The surface this binder covers is mostly helix and loop, a patch of hydrophobic side chains with charged residues around it. It belongs to a DUF2203 domain-containing protein from Myxococcota. The binder is an antibody Fv, and each round below compares one variant with the current lead, the best design up to that point. Nothing here is measured: all structures and outcomes are computed predictions.

Target: MASRYFTLEQAQALLPRVRKLMGQALQLHGHLRTAIARLGDAGHDIDWPLLRGEQELDEFDDEPAAQALAKARMIYLALREVVALIEGLGVEVKGVMEGLVDFRSWCDGEQEVVLCYKLGEPEIRFFHGLNDGFAGRRSVKGHEFTTERTSPTDTSQLEPMLTSE

Starting design: VH: QVQLVQSGAEVKKPGASVKVSCKASGYTLGMYIINWVRQAPGQGLEWMGEIFEFRGSTYYDEKFQGRVTMTRDTSISTAYMELSRLRSDDTAVYYCARSDLLSDRMKLYWGQGTTVTVSS VL: DIQMTQSPSFLSASVGDRVTITCRASQSISSYLAWYQQKPEKAPKRLIYKASNLDSGVPSRFSGSGSGTEFTLTISSLQPEDFATYYCQQFYARPYTFGQGTKLEIK

Folding the sequences together gives this model.
Amino acid sequence: MASRYFTLEQAQALLPRVRKLMGQALQLHGHLRTAIARLGDAGHDIDWPLLRGEQELDEFDDEPAAQALAKARMIYLALREVVALIEGLGVEVKGVMEGLVDFRSWCDGEQEVVLCYKLGEPEIRFFHGLNDGFAGRRSVKGHEFTTERTSPTDTSQLEPMLTSE
Amino acid sequence: QVQLVQSGAEVKKPGASVKVSCKASGYTLGMYIINWVRQAPGQGLEWMGEIFEFRGSTYYDEKFQGRVTMTRDTSISTAYMELSRLRSDDTAVYYCARSDLLSDRMKLYWGQGTTVTVSS
Amino acid sequence: DIQMTQSPSFLSASVGDRVTITCRASQSISSYLAWYQQKPEKAPKRLIYKASNLDSGVPSRFSGSGSGTEFTLTISSLQPEDFATYYCQQFYARPYTFGQGTKLEIK
Repeated sequence: MASRYFTLEQAQALLPRVRKLMGQALQLHGHLRTAIARLGDAGHDIDWPLLRGEQELDEFDDEPAAQALAKARMIYLALREVVALIEGLGVEVKGVMEGLVDFRSWCDGEQEVVLCYKLGEPEIRFFHGLNDGFAGRRSVKGHEFTTERTSPTDTSQLEPMLTSE
Repeated sequence: QVQLVQSGAEVKKPGASVKVSCKASGYTLGMYIINWVRQAPGQGLEWMGEIFEFRGSTYYDEKFQGRVTMTRDTSISTAYMELSRLRSDDTAVYYCARSDLLSDRMKLYWGQGTTVTVSS
Repeated sequence: DIQMTQSPSFLSASVGDRVTITCRASQSISSYLAWYQQKPEKAPKRLIYKASNLDSGVPSRFSGSGSGTEFTLTISSLQPEDFATYYCQQFYARPYTFGQGTKLEIK
């Protein structure tokens, strides 16, 4: 799938939906932790093929193990669905536990960047280059964020137009 | 920011053991999986195994079963990989890599690598 | 174990070229495949996860496709910084095996 690109305004407009979905993802992540603990108590430490439904329990496992696995699978699928809803908006989930999401954009018409949001922040205030990570976040102030790269041949004209504000 | 910082380079003799550490800075305790991957000089990447940070459960590639032990100390956000009975063909760069429980779309962070040289 | 086979092993190309690297699994892995770029003396960098999803920090000229047993990584317009070794890895079932690598060199 091709990535969706955002202006700052478009990304800000999605925040109410992103916040709600990220909150749900965090809650499901907590429930999944409990379910995985029960599966472990039933004799099955975390096993990704079992959790994904790609492997089944041995025919000799008892009812508590089967019930724990069924619950863990249900919560895992629900969590994946919520993350898929967020990503369906074109938003990249960087970490559910960290509450981090990214919105791809073009800074000042030429640099491919991400607008960076952490759950709990009042709005999107920062961006970073593709290789800079969260610690390299810079203020969005004084920059323009677009859905497309501008023409390279016109870069000399951008500064005069920016001073008209 | 999540970063994985690994312990420094090691030189070992055949038959010895090496223990490489991988510390996550920036927090967060969660449902993360620490993978260990190695790369011999001029060769490709080789998956060694994984440890689930939350419960400490492990899975090792059969090639390393009986020689590798992966552990973690959640109080200091550090994972360890210990390889015993070292041979010259264990000379490699050893990487740790952290993935999320949602492995089918997950943010992936790599350590910088630890060079282990096994020579007489 | 699921064997991952990459082709070609070496690829020589010029800046601006469109390049394609393939990866074949010995059994179906659904879409549980990732692509990595590695430069000399550096840790690998993931480019693509779950066959077709562009990872954070990866330029849009990279794309992935495929499902089941056959997958491709495409660079639409090769840049100087793209000369590296590329690996696929399946994460369908343990052990999570890598392909043997494709070294992409400047022509």

Residues are numbered sequentially along each chain, not by an antibody scheme.

## Round 1: heavy-chain Leu29

Heavy-chain leucine 29, which grazes target Arg33 and Met97, changes to isoleucine. The mutation is predicted to be roughly affinity-neutral, so the starting design remains the lead. Isoleucine makes the same faint contacts, suggesting that branching matters little here.

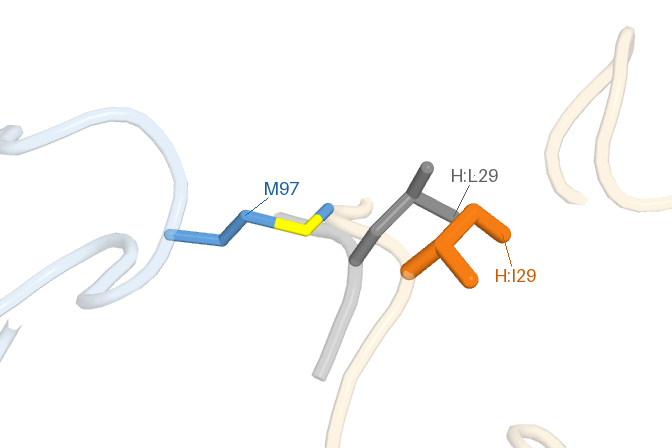
Heavy-chain leucine 29 (gray) to isoleucine (orange) near target Met97 (blue), with the old binder laid onto the new pose. These views use one predicted model apiece and draw its polar contacts as dashes; the text follows the consensus of the predictions, so the two can differ.

## Round 2: heavy-chain Arg105

Heavy-chain arginine 105 to methionine replaces a residue with no consistent target contact. Predicted affinity goes down, and arginine stays. The variant cannot be placed reliably on the target, and the contacts do not explain why.

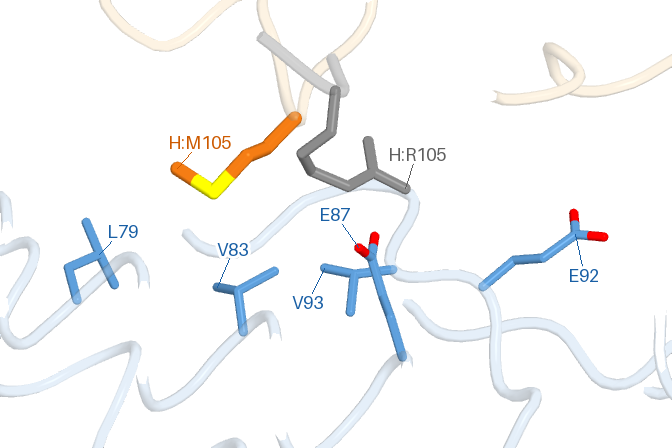
Heavy-chain arginine 105 to methionine, with target Leu79, Val83 and Glu87.

## Round 3: heavy-chain Ser57, light-chain Tyr49

Heavy-chain serine 57 to arginine comes with light-chain tyrosine 49 to aspartate. The serine brushes target Asp45, while the tyrosine, a framework residue, makes no lasting contact. Computed against the current lead, the pair is strongly negative for binding and is dropped. No dependable pose emerges, and either mutation could be responsible.

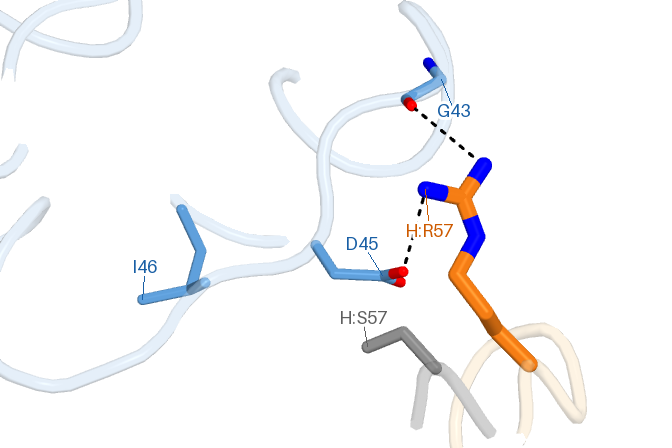
Heavy-chain serine 57 to arginine, with target Gly43, Asp45 and Ile46.

## Round 4: heavy-chain Met31 and Ile33

Two mutations fall in CDR-H1: methionine 31 to leucine and isoleucine 33 to phenylalanine. The methionine lies against target His29, Leu32, Arg33 and Ile36, and the isoleucine against target Trp48. The double mutant is expected to bind more avidly and becomes the current lead.

Leucine keeps the methionine's contacts except Ile36, and phenylalanine only skims target Ile46. Elsewhere, heavy-chain Tyr27 gains target Glu98, and heavy-chain Phe54 gains target Ala37. The loops may be seating better overall, though neither mutation can be credited alone.

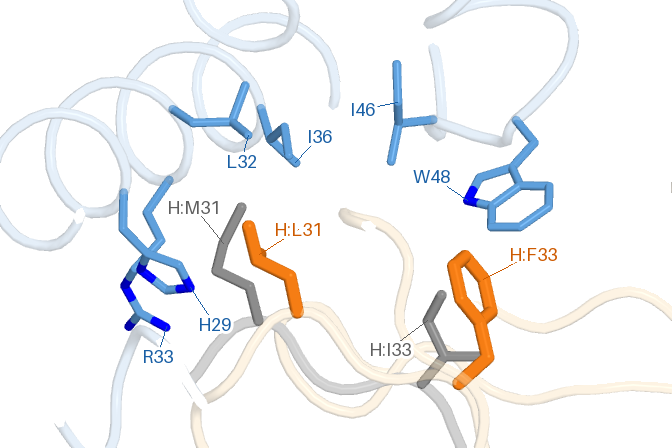
Heavy-chain methionine 31 to leucine and isoleucine 33 to phenylalanine, with target His29, Leu32, Arg33, Ile36, Ile46 and Trp48.

## Round 5: heavy-chain Leu31

Heavy-chain leucine 31, now resting on target His29, Leu32 and Arg33, changes to isoleucine. In the modelled complex this reduces affinity, so leucine stays. Isoleucine adds target Ile36, but heavy-chain Arg55 loses target Ala37. Branching next to the backbone may shift how the binder meets this helix.

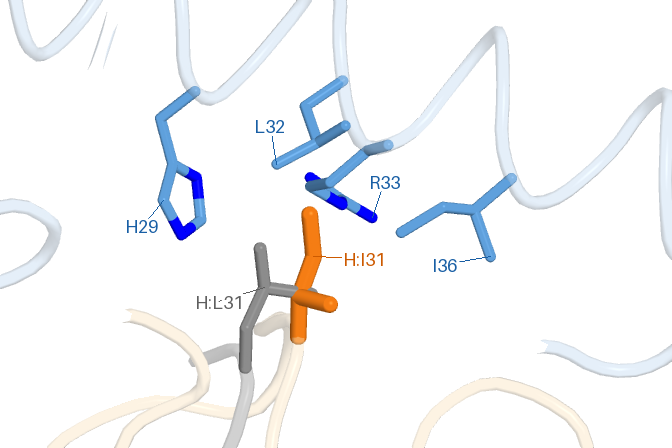
Heavy-chain leucine 31 to isoleucine, with target His29, Leu32, Arg33 and Ile36.

## Round 6: light-chain Arg94

Light-chain arginine 94 to asparagine alters a CDR-L3 residue that leans on target Asp47 and forms a salt bridge with it. The prediction marks it as sharply affinity-reducing, and the lead stands. The binder adopts a different pose, with a backbone hydrogen bond between the asparagine and target Gln67. The charge pair probably helps set the binder's orientation.

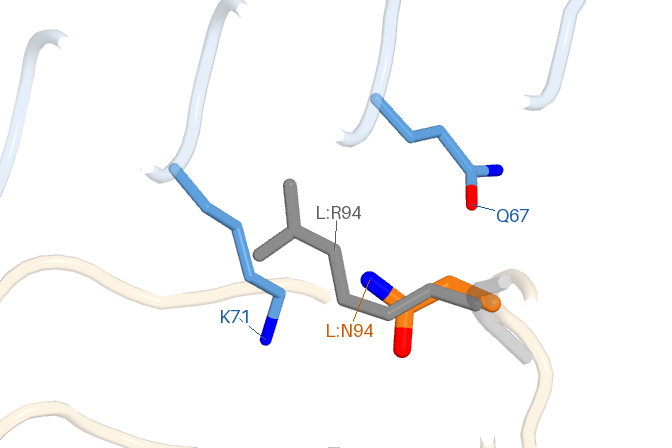
Light-chain arginine 94 to asparagine near target Gln67 and Lys71, with the old binder laid onto the new pose.

## Round 7: heavy-chain Leu31

Heavy-chain leucine 31 to tyrosine returns to the contact with target His29, Leu32 and Arg33. Predicted affinity falls steeply, and leucine is retained. The variant has no well-defined pose. Together with the isoleucine result, this suggests a spot sensitive to both size and shape.

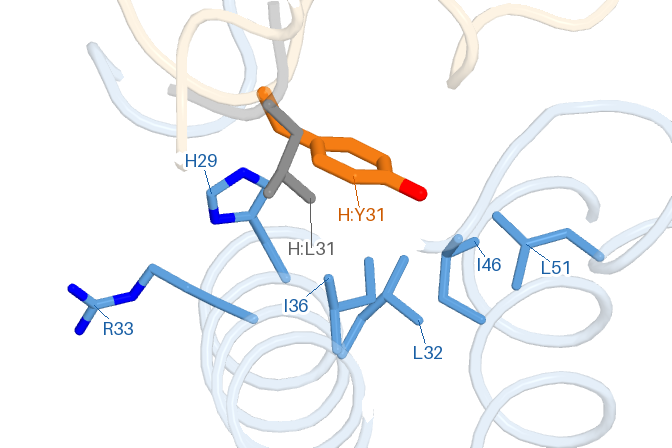
Heavy-chain leucine 31 to tyrosine, with target residues including His29, Leu32, Arg33 and Ile36.

## Round 8: heavy-chain Phe52 and Leu101

This round pairs phenylalanine 52 to leucine in CDR-H2 with leucine 101 to arginine in CDR-H3. The phenylalanine covers target Ile36 and Ile46, and Leu101 meets target Trp48. Against the current lead, the computed outcome is strongly negative for binding, so neither is kept.

The new leucine hardly reaches target Ile36, although the arginine still meets Trp48. Heavy-chain Phe54 and Ser57 lose target Ala37 and Asp45, respectively. Removing a ring, putting charge on a hydrophobic patch, or both could account for the loss.

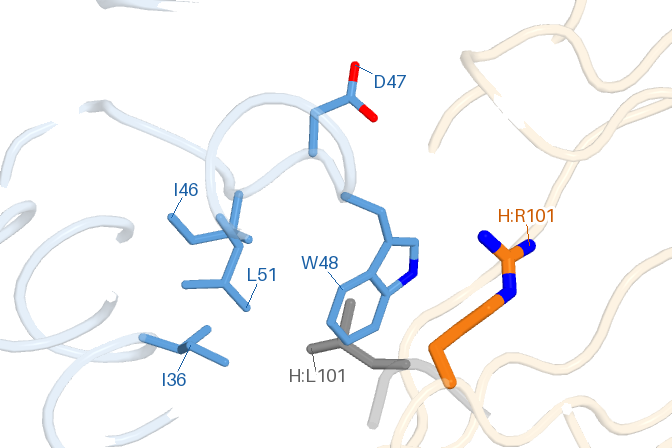
Heavy-chain leucine 101 to arginine, with target Ile36, Ile46, Asp47, Trp48 and Leu51.

## Round 9: heavy-chain Phe54

Heavy-chain phenylalanine 54, which spans target Arg33, Ile36 and Ala37 from CDR-H2, changes to valine. The mutant is expected to bind less avidly and is set aside. Valine keeps only Arg33, apparently too short to cover the helix face. Heavy-chain Tyr27 also loses target Glu98, and heavy-chain Arg105 loses a salt bridge it makes to target Glu87 in the current lead.

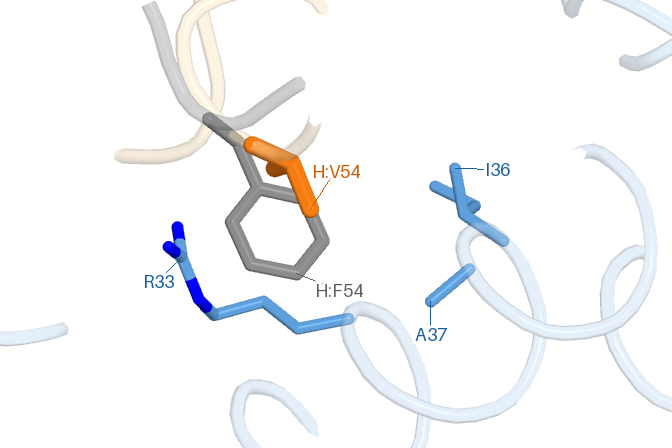
Heavy-chain phenylalanine 54 to valine, with target Arg33, Ile36 and Ala37.

## Round 10: heavy-chain Phe54

Heavy-chain phenylalanine 54 to leucine puts another aliphatic side chain over the same three target residues. In the modelled complex the change is affinity-reducing, and phenylalanine stays. Leucine merely grazes target Arg33 and Ile36. Heavy-chain Arg55 trades target Ala37 for a hydrogen bond to the Gly40 backbone, and heavy-chain Tyr27 again loses target Glu98. Hydrophobicity alone seems unable to replace the broad ring.

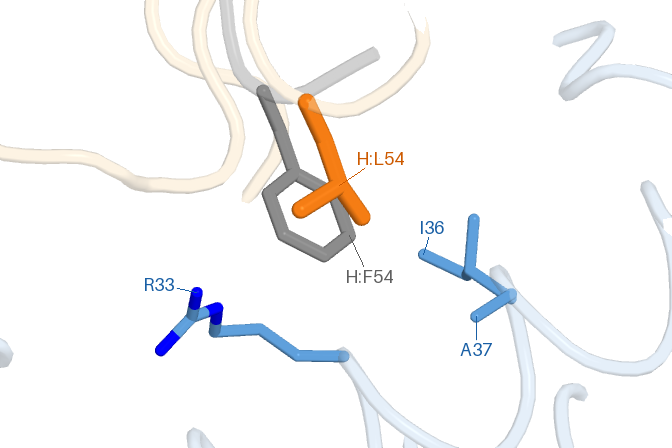
Heavy-chain phenylalanine 54 to leucine, with target Arg33, Ile36 and Ala37.

## Round 11: heavy-chain Phe54, light-chain Tyr32

Heavy-chain phenylalanine 54 to alanine joins light-chain tyrosine 32 to isoleucine. The first ring covers the helix around target Ile36, and the second, in CDR-L1, lies against target Arg52. The pair is predicted to be strongly affinity-reducing and is discarded.

Alanine holds no stable contact, isoleucine scarcely reaches target Arg52, and light-chain Tyr92 loses its backbone hydrogen bond to that arginine. The drop exceeds those for position 54 alone, but its division between the mutations is unknown.

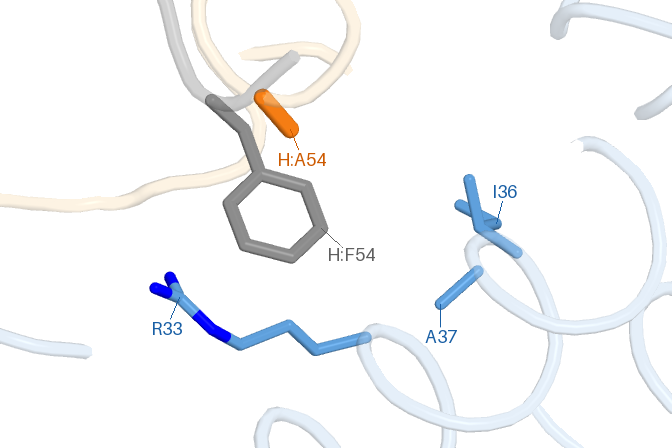
Heavy-chain phenylalanine 54 to alanine, with target Arg33, Ile36 and Ala37.

## Round 12: light-chain Lys50

Light-chain lysine 50 to glutamine removes a CDR-L2 positive charge close to target Arg80. Predicted affinity is about flat, leaving the lead unchanged. Glutamine finds no regular partner, so any repulsion it relieves is probably mild.

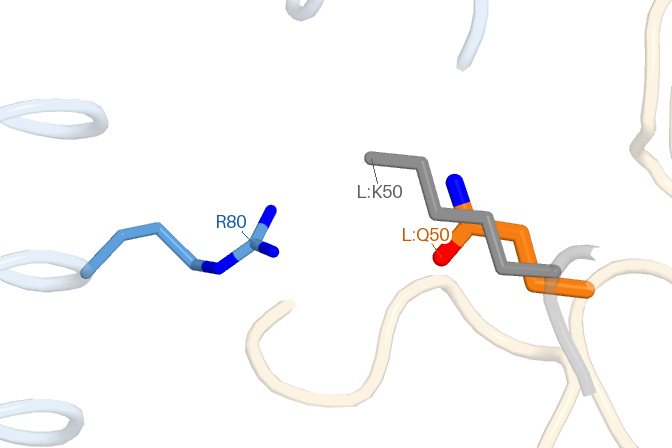
Light-chain lysine 50 to glutamine, with target Arg80.

## Round 13: heavy-chain Arg55 and Ser57

Arginine 55 to methionine and serine 57 to lysine both alter CDR-H2. The arginine runs along target Ala37 and Gly40 and forms a salt bridge with Asp41, while the serine touches target Asp45. Computed against the current lead, the result is strongly negative for binding, and both are dropped.

The variant has no convincing pose. The missing salt bridge may matter, as may crowding at position 57, where round 3 also places a long side chain. Neither is tested alone.

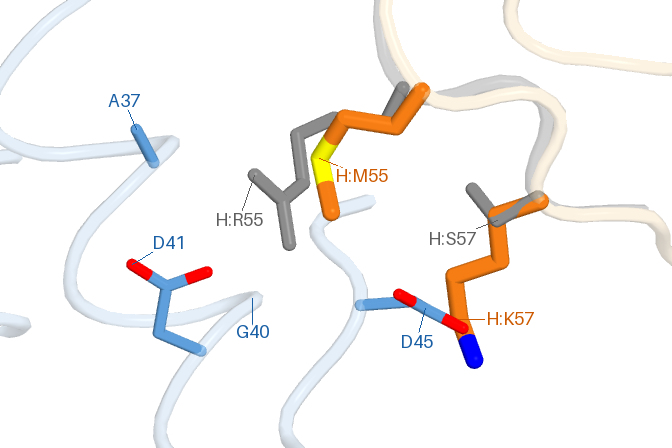
Heavy-chain arginine 55 to methionine and serine 57 to lysine, laid onto the earlier pose, with target Ala37, Gly40, Asp41 and Asp45.

## Round 14: heavy-chain Leu29

Heavy-chain leucine 29, without a persistent contact in the current lead, changes to glutamate. The mutant is expected to bind about as well as the lead and is not adopted. Glutamate brushes target His29, Met97 and Glu98. Light-chain Tyr32 and Tyr92 gain hydrogen bonds to target Glu54, while heavy-chain Tyr27 and Arg105 lose target Glu98 and Glu87. These shifts may cancel.

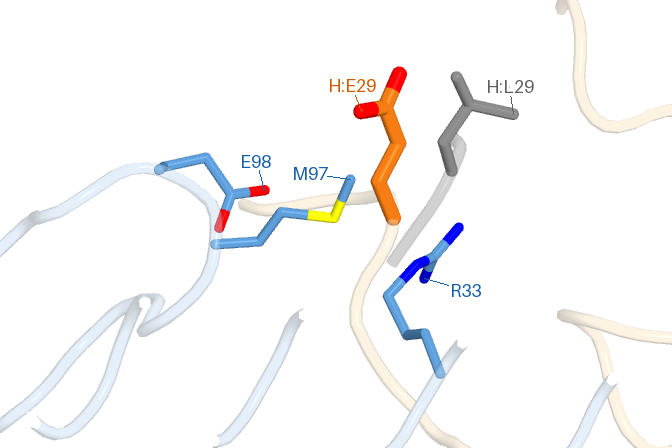
Heavy-chain leucine 29 to glutamate, with target Arg33, Met97 and Glu98.

## Round 15: heavy-chain Phe52 and Leu101

Heavy-chain phenylalanine 52 to tyrosine and leucine 101 to phenylalanine enlarge the residues facing target Ile36, Ile46 and Trp48. For the modelled complex this is a large loss of affinity, and the lead holds. No trustworthy pose results. The patch may lack room for the hydroxyl, the added ring or both.

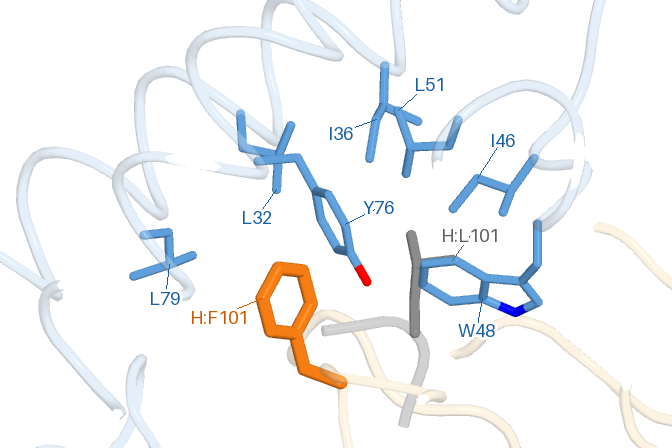
Heavy-chain leucine 101 to phenylalanine, with target residues including Ile36, Ile46, Trp48 and Leu51.

## Round 16: light-chain Tyr32

Light-chain tyrosine 32 to arginine replaces the ring resting on target Arg52. The mutation is predicted to be affinity-reducing, so tyrosine stays. The arginine forms a salt bridge with target Glu54 but also presses against the like-charged Arg52, which may outweigh it. Light-chain Tyr92 loses its backbone hydrogen bond to target Arg52, and light-chain Arg94 its packing against target Asp47. Gains by heavy-chain Phe33 and Arg55, at target Trp48 and Gly40, apparently do not compensate.

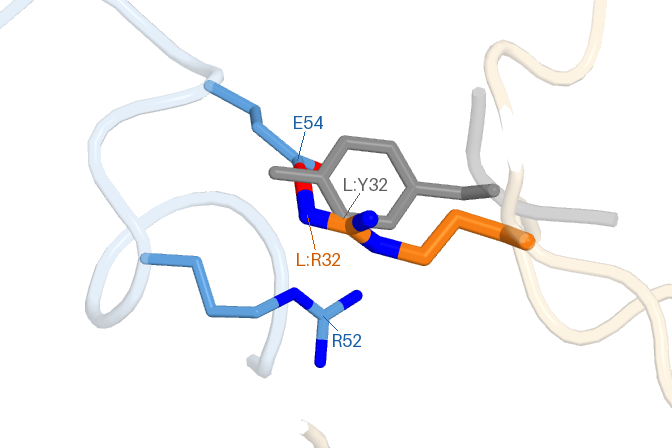
Light-chain tyrosine 32 to arginine, with target Arg52 and Glu54.

## Round 17: heavy-chain Ser103

Heavy-chain serine 103 to aspartate changes a CDR-H3 residue in glancing contact with target Trp48. Predicted affinity goes up, and the variant becomes the current lead.

Aspartate touches Trp48 just as lightly, so its own contacts do not explain the gain. Heavy-chain Leu29 picks up target Met97 and a backbone hydrogen bond to Glu98, and heavy-chain Leu101 gains target Ile46. Meanwhile heavy-chain Leu102 and Arg105 lose target Leu79 and Glu87. An indirect effect on how the loops sit is plausible.

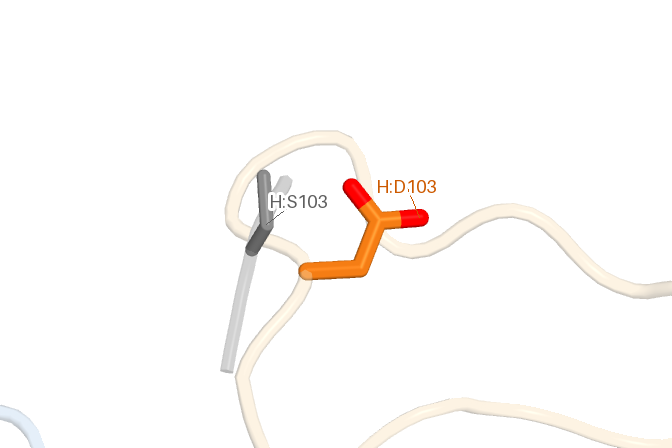
Heavy-chain serine 103 to aspartate, with no target residue close enough to draw.

## What the predictions favor

The best design overall carries three heavy-chain mutations: methionine 31 to leucine, isoleucine 33 to phenylalanine and serine 103 to aspartate. It is predicted to bind far better than the start, with a confidently modelled interface.

Final design: VH: QVQLVQSGAEVKKPGASVKVSCKASGYTLGLYFINWVRQAPGQGLEWMGEIFEFRGSTYYDEKFQGRVTMTRDTSISTAYMELSRLRSDDTAVYYCARSDLLDDRMKLYWGQGTTVTVSS VL: DIQMTQSPSFLSASVGDRVTITCRASQSISSYLAWYQQKPEKAPKRLIYKASNLDSGVPSRFSGSGSGTEFTLTISSLQPEDFATYYCQQFYARPYTFGQGTKLEIK

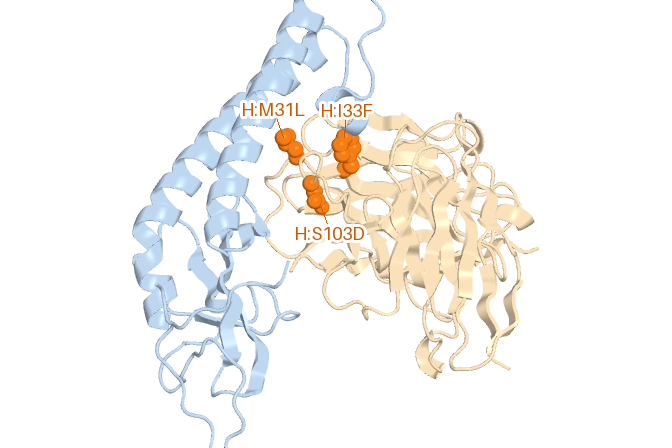
The whole final complex, with the target pale blue, the binder pale orange and side chains that differ from the start as orange spheres.

The predictions favor closely fitted hydrophobic residues on the heavy chain: leucine at 31 and phenylalanine at 54 along the target helix from His29 to Ala37, phenylalanine at 52 across target Ile36 and Ile46, and leucine at 101 against target Trp48. Heavy-chain Leu102 and Met106 extend this cover. Heavy-chain Phe33 accompanies Leu31 without a separate test, and Asp103 seems to help indirectly.

Around that core, they favor complementary charges: light-chain Arg94 with target Asp47, and heavy-chain Arg55 with target Asp41 and Asp45. Heavy-chain Asp104 pairs with target Arg80, though it is never varied. Target Arg52 is best matched by tyrosine at light-chain 32, and heavy-chain 105 prefers arginine to methionine for unclear reasons. Heavy-chain 29 and light-chain 50 tolerate the substitutions tried.

On the heavy chain, the predictions argue against isoleucine or tyrosine at 31 and smaller side chains at 54. Paired mutations also caution against resizing 52 and 101, charging 101, or placing long basic residues at 57. On the light chain, the things to avoid are arginine at 32 and the loss of the salt bridge at 94.